# Changing an antibody against MsrA, mutant by mutant

The target was the bacterial peptide methionine sulfoxide reductase MsrA.

Target sequence: MIKTIYLAGGCFWGVQHYFDQFDGILKTIVGYANGKTQNPEYKDVKAGLTGHAETLEIQYDDKTISLSKILDLYFDIIDPVSVNQQGEDIGISYRTGIYYVEKTDLETIQSKYNEIQKKYDSPLAVEVEPMKNFFNAEEYHQKYLDKNPGAYCHIPASKFKKGL

Starting antibody Fv, numbered sequentially along each chain: VH: EVQLVQSGAEVKKPGSSVKVSCKASGGSLNDFAISWVRQAPGQGLEWMGGIMSIFGMTNYAQKFQGRVTITADESTSTAYMELSSLRSEDTAVYYCARGLDVYYYGVFSWGQGTLVTVSS VL: NFMLTQPHSVSESPGKTVTISCTRSSGDIKNQLIYWYQQRPGSAPTTVIYRNNERPSGVPDRFSGSIDSSSNSASLTISGLKTEDEADYYCQSYNGILDIGVFGGGTKLTVL

All structures and effects on binding described here were predicted by computer, and none was measured.

## 1. VL R to V at position 51

The first mutant changed R to V at position 51 of VL, in CDR-L2, and scored far below the starting design. The arginine had rested against target Y152, whereas the mutant could not be placed reliably on MsrA. A short, branched valine may have lacked the reach to cover that ring.

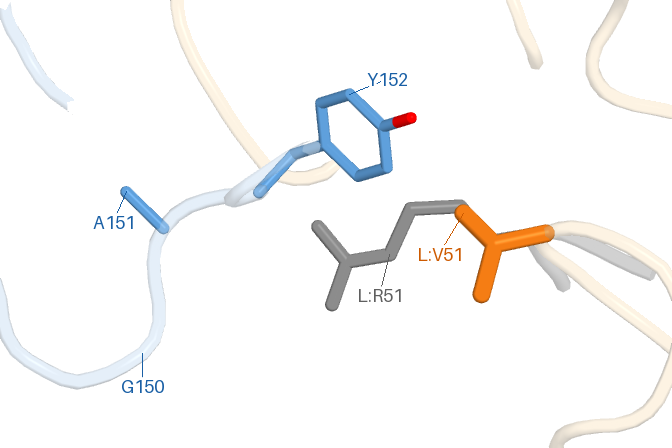
VL R to V at position 51, overlaid on the earlier pose, with the old side chain gray, the new one orange and target G150, A151 and Y152 blue. Here and below, any dashes link polar atoms that lie close in one sampled model; the text counts only contacts that most of the models share.

## 2. VH D to V at position 101

Changing D to V at position 101 of VH, in CDR-H3, was predicted to be severely damaging. The aspartate had made a hydrogen bond to the backbone of target Y152. A valine side chain cannot make that bond, which is a plausible cause, although the mutant gave no dependable complex to inspect.

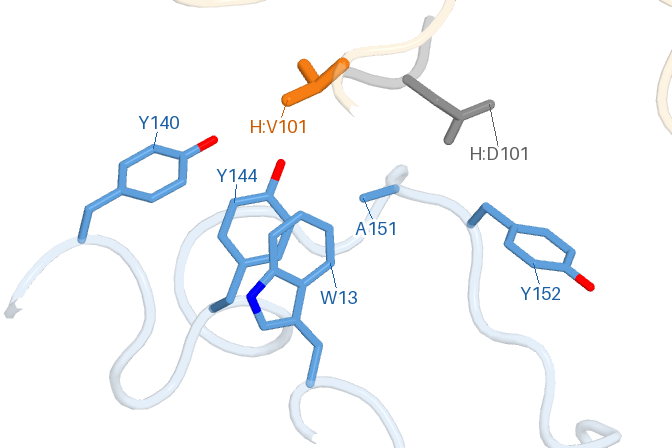
VH D to V at position 101, overlaid on the earlier pose near target W13, Y144 and Y152.

## 3. VH D to F at position 101

With D to F at position 101 of VH, the antibody scored far below the running best, still the starting design. Its position on the target was uncertain. Since a small and a large hydrophobic residue both fared badly, the missing ingredient was probably aspartate's polar group, which could accept a hydrogen bond from the target backbone.

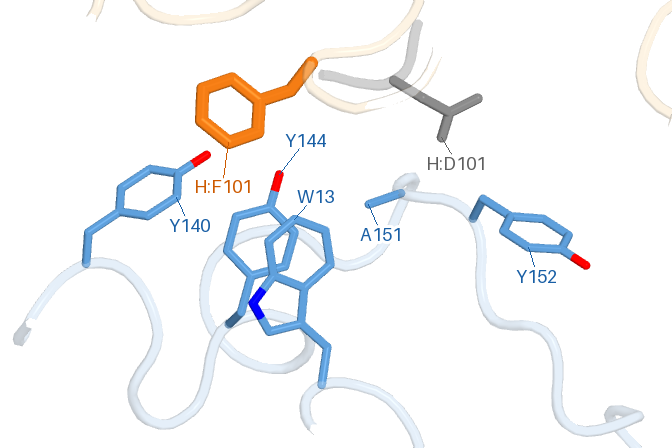
VH D to F at position 101, overlaid on the earlier pose near target W13, Y144 and Y152.

## 4. VH V to P at position 102

One residue further along CDR-H3, V to P at position 102 of VH was predicted to be highly damaging. The valine had lain against target W13, and no trustworthy arrangement emerged for its replacement. Proline is also nonpolar, but it restricts the backbone and removes an amide hydrogen, so it may have distorted the loop.

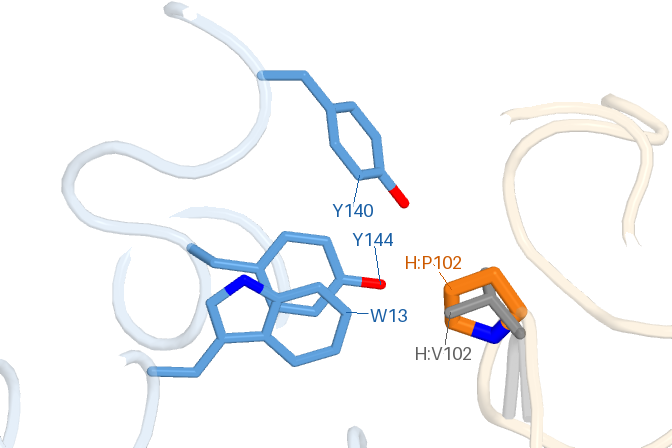
VH V to P at position 102, with target W13, Y140 and Y144.

## 5. VH Y to N at position 104 and VL R to F at position 51

This mutant combined Y to N at position 104 of VH, in CDR-H3, with R to F at position 51 of VL. It scored far below the running best.

VH Y104 had touched target E88 and Y152 and hydrogen-bonded to target D89, while VL R51 had also leaned on Y152. The pair may have stripped support from around that target tyrosine. The new contacts could not be established, however, and neither change could be blamed alone.

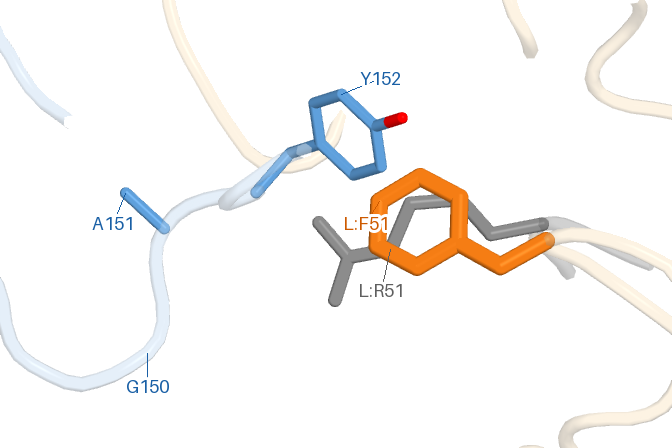
VL R to F at position 51, overlaid on the earlier pose near target G150, A151 and Y152.

## 6. VL Q to R at position 32 and R to V at position 51

Two VL changes, Q to R at position 32 in CDR-L1 and R to V at position 51, were together predicted to be damaging. The original residues had contacted target E88 and Y152, respectively.

The setback was smaller than with VL V51 alone, suggesting that the new arginine offered some compensation. Attraction to the negatively charged target E88 was one possibility, but the modelled complex was too uncertain to show it.

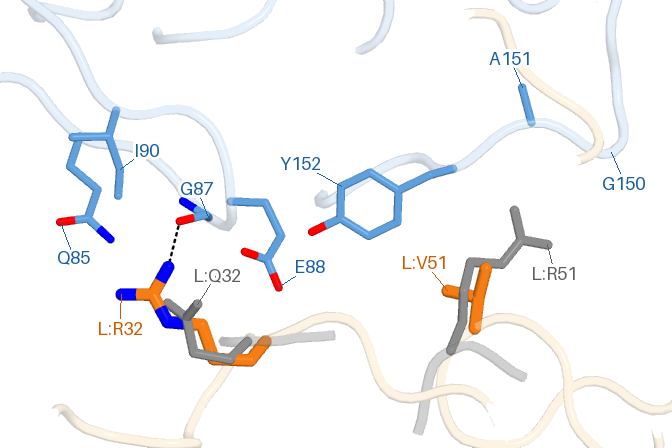
VL Q to R at position 32 and R to V at position 51, with target residues including E88 and Y152.

## 7. VL N to H at position 31

In CDR-L1, N to H at position 31 of VL scored far below the running best. The asparagine had sat against target G87, in a loop. The histidine mutant had no reliable placement, and the old contact did not explain so large a drop.

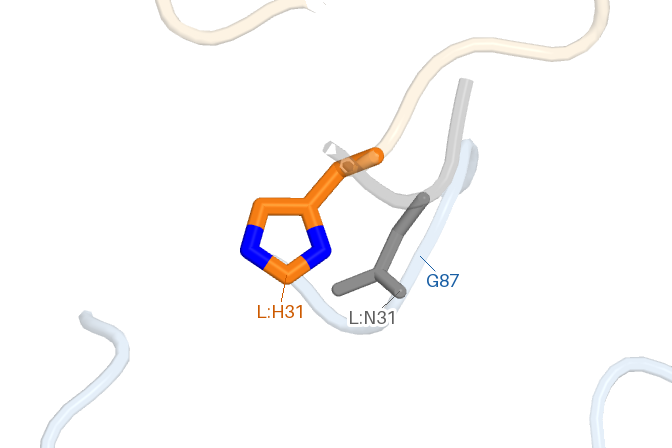
VL N to H at position 31, overlaid on the earlier pose beside target G87.

## 8. VL Y to K at position 94

The change of Y to K at position 94 of VL, in CDR-L3, was predicted to be very damaging. The tyrosine had only grazed target E88. Lysine might seem a natural partner for that glutamate, yet no convincing complex resulted. Perhaps the aromatic ring helped support the antibody's own loops, a role that target contacts would not reveal.

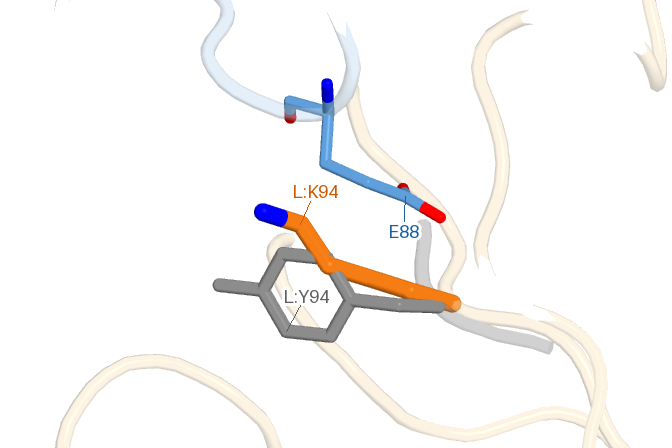
VL Y to K at position 94, overlaid on the earlier pose beside target E88.

## 9. VL D to L at position 99

A mutant carrying D to L at position 99 of VL, also in CDR-L3, scored far below the running best. The aspartate had formed a salt bridge with target K46. Leucine has a similar branched shape but no charge, so losing that pairing was a likely cause, though the new geometry remained unresolved. The starting design stayed the running best.

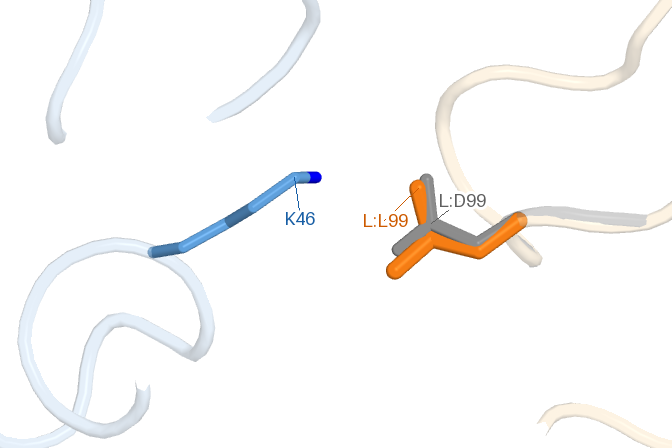
VL D to L at position 99, overlaid on the earlier pose beside target K46.

## 10. VL I to A at position 97

Changing I to A at position 97 of VL, in CDR-L3, was predicted to be advantageous, and this mutant became the running best. Alanine touched target I90 as isoleucine had, so a methyl group appeared sufficient there.

Elsewhere, VH Y103 gained a hydrogen bond to target Y94, and VH M57 lost contact with target K46. The smaller side chain may have allowed the antibody to settle differently.

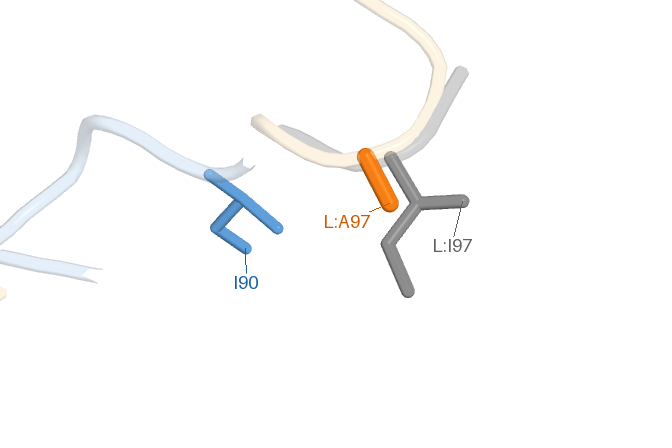
VL I to A at position 97, with target I90.

## 11. VL N to Y at position 31 and Q to G at position 32

On top of VL A97 came N to Y at position 31 and Q to G at position 32, both in CDR-L1 of VL. The pair scored above the running best and was carried forward.

In the preceding model, VL N31 had only brushed target E88, whereas the tyrosine lay against both G87 and E88. VL G32 kept little of the glutamine's contact with E88. VH M57 regained target K46, while VL L33 lost its backbone hydrogen bond to E88 and VL A97 parted from target I90.

Glycine may have given the loop the freedom to fit a ring at position 31, where histidine alone had fared poorly. Neither change was tested separately, so the credit belonged to the pair.

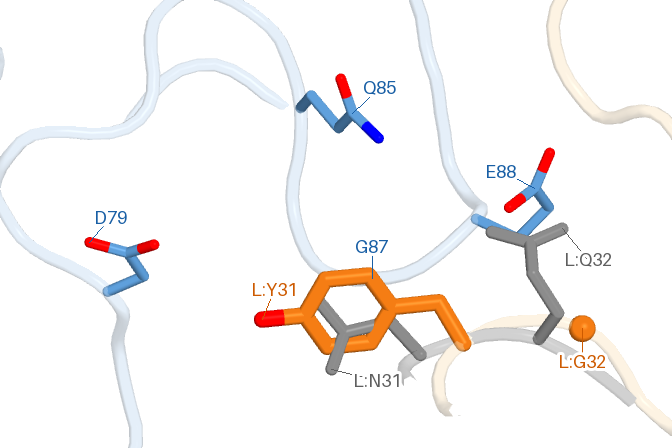
VL N to Y at position 31 and Q to G at position 32, with target D79, Q85, G87 and E88.

## 12. VH Y to K at position 103

Back in CDR-H3, Y to K at position 103 of VH was predicted to be advantageous and joined the running best. The tyrosine had originally contacted target W13, Y42 and K46, but by this stage it rested only on K46. Lysine instead lay along W13 and hydrogen-bonded to Y42. Its flexible carbon chain and charged tip probably suited a site that mixed aromatic surface with polar groups.

Meanwhile, VL Y31 traded its contact with target E88 for a hydrogen bond to target D79, and VL A97 returned to target I90.

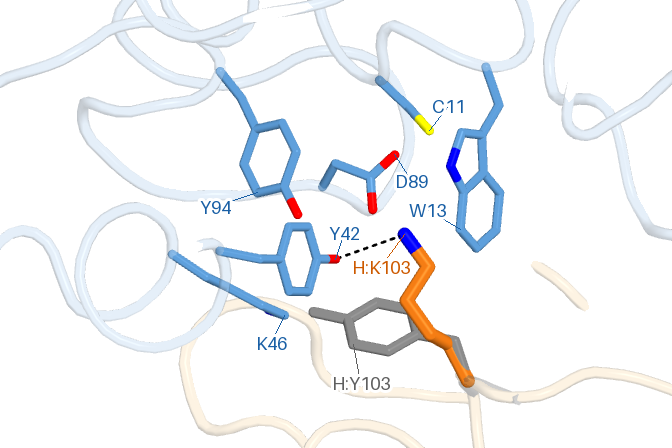
VH Y to K at position 103, with target residues including W13, Y42, K46 and D89.

## 13. VH M to I at position 57

With M to I at position 57 of VH, in CDR-H2, the design scored above the running best and took its place. Methionine had spanned target K43 and K46, while isoleucine touched only K43.

The added contacts appeared on the other chain: VL L33 recovered its backbone hydrogen bond to target E88, and both VL L33 and VL Y94 pressed against that glutamate. The more compact isoleucine may have permitted a shift that seated VL better.

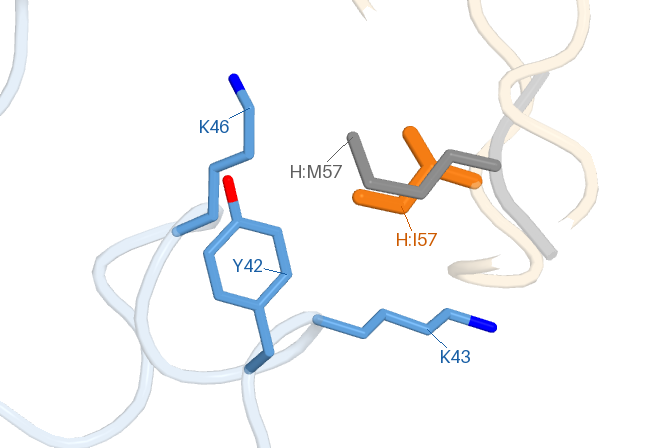
VH M to I at position 57, with target Y42, K43 and K46.

## 14. VH F to Y at position 55

The change of F to Y at position 55 of VH, in CDR-H2, was predicted to be strongly damaging and was not kept. Phenylalanine had nestled among target W13, Y42, Y140 and H141, and tyrosine retained all but W13.

VH L100 gained contact with target G150, as did VH D101 with target W13 and Y144. However, VL L33 lost its hydrogen bond to target E88, and VL Y94 and A97 drew away from target E88 and I90, respectively. The added hydroxyl may have been hard to bury in this aromatic cluster, shifting the antibody at the expense of VL.

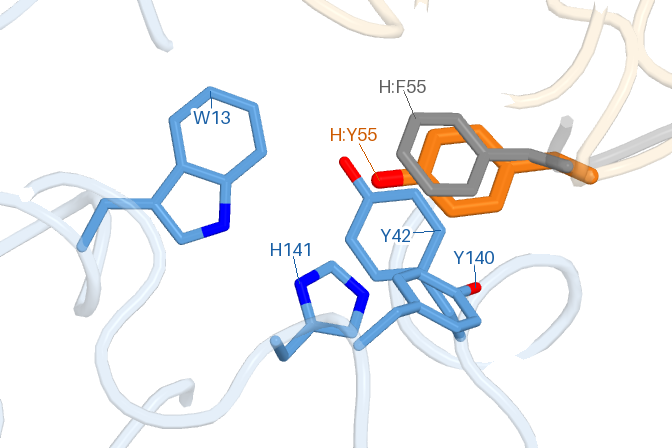
VH F to Y at position 55, with target W13, Y42, Y140 and H141.

## The resulting design

The best design overall was mutant 13, which scored far above the start. It carried VH I57 and K103 together with VL Y31, G32 and A97.

Final sequence: VH: EVQLVQSGAEVKKPGSSVKVSCKASGGSLNDFAISWVRQAPGQGLEWMGGIMSIFGITNYAQKFQGRVTITADESTSTAYMELSSLRSEDTAVYYCARGLDVKYYGVFSWGQGTLVTVSS VL: NFMLTQPHSVSESPGKTVTISCTRSSGDIKYGLIYWYQQRPGSAPTTVIYRNNERPSGVPDRFSGSIDSSSNSASLTISGLKTEDEADYYCQSYNGALDIGVFGGGTKLTVL

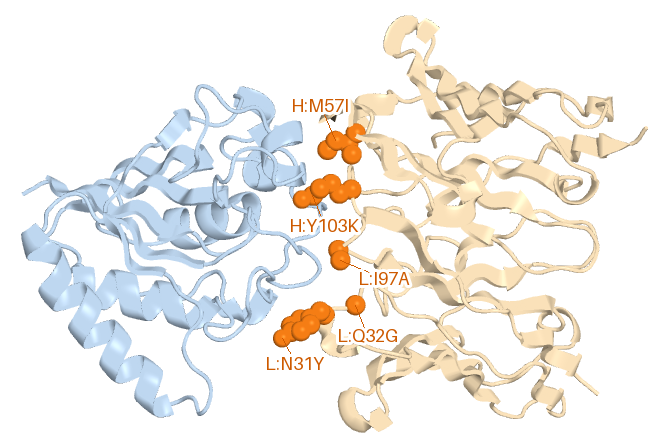
The final complex, with MsrA pale blue, the antibody pale orange and the side chains that differ from the start as orange spheres.

## What MsrA wants from a binder

At the target's aromatic patch of W13, Y42, Y140 and H141, the predictions favored nonpolar partners: phenylalanine at VH 55, supported by VH I54 and V102. They preferred lysine to tyrosine at VH 103, where in the final model it met target W13 and Y42 and also formed a salt bridge with target D89.

Around that patch, they favored keeping specific polar pairings. Aspartate at VH 101 bonded to the backbone of target Y152, and aspartate at VL 99 paired with target K46. VH Y104 and VL R51 both covered Y152 while hydrogen-bonding to target D89 and the G150 backbone, respectively.

Along the target loop from G87 to I90, the preferred arrangement was VL Y31 and G32 as a pair, with VL L33 and Y94 against E88 and a small alanine at VL 97. Beside target K43, isoleucine was favored over methionine at VH 57.

The predictions argued against hydrophobic replacements for either aspartate, proline at VH 102, valine at VL 51, histidine alone at VL 31 and lysine at VL 94. At VH 55, even one extra hydroxyl was best avoided.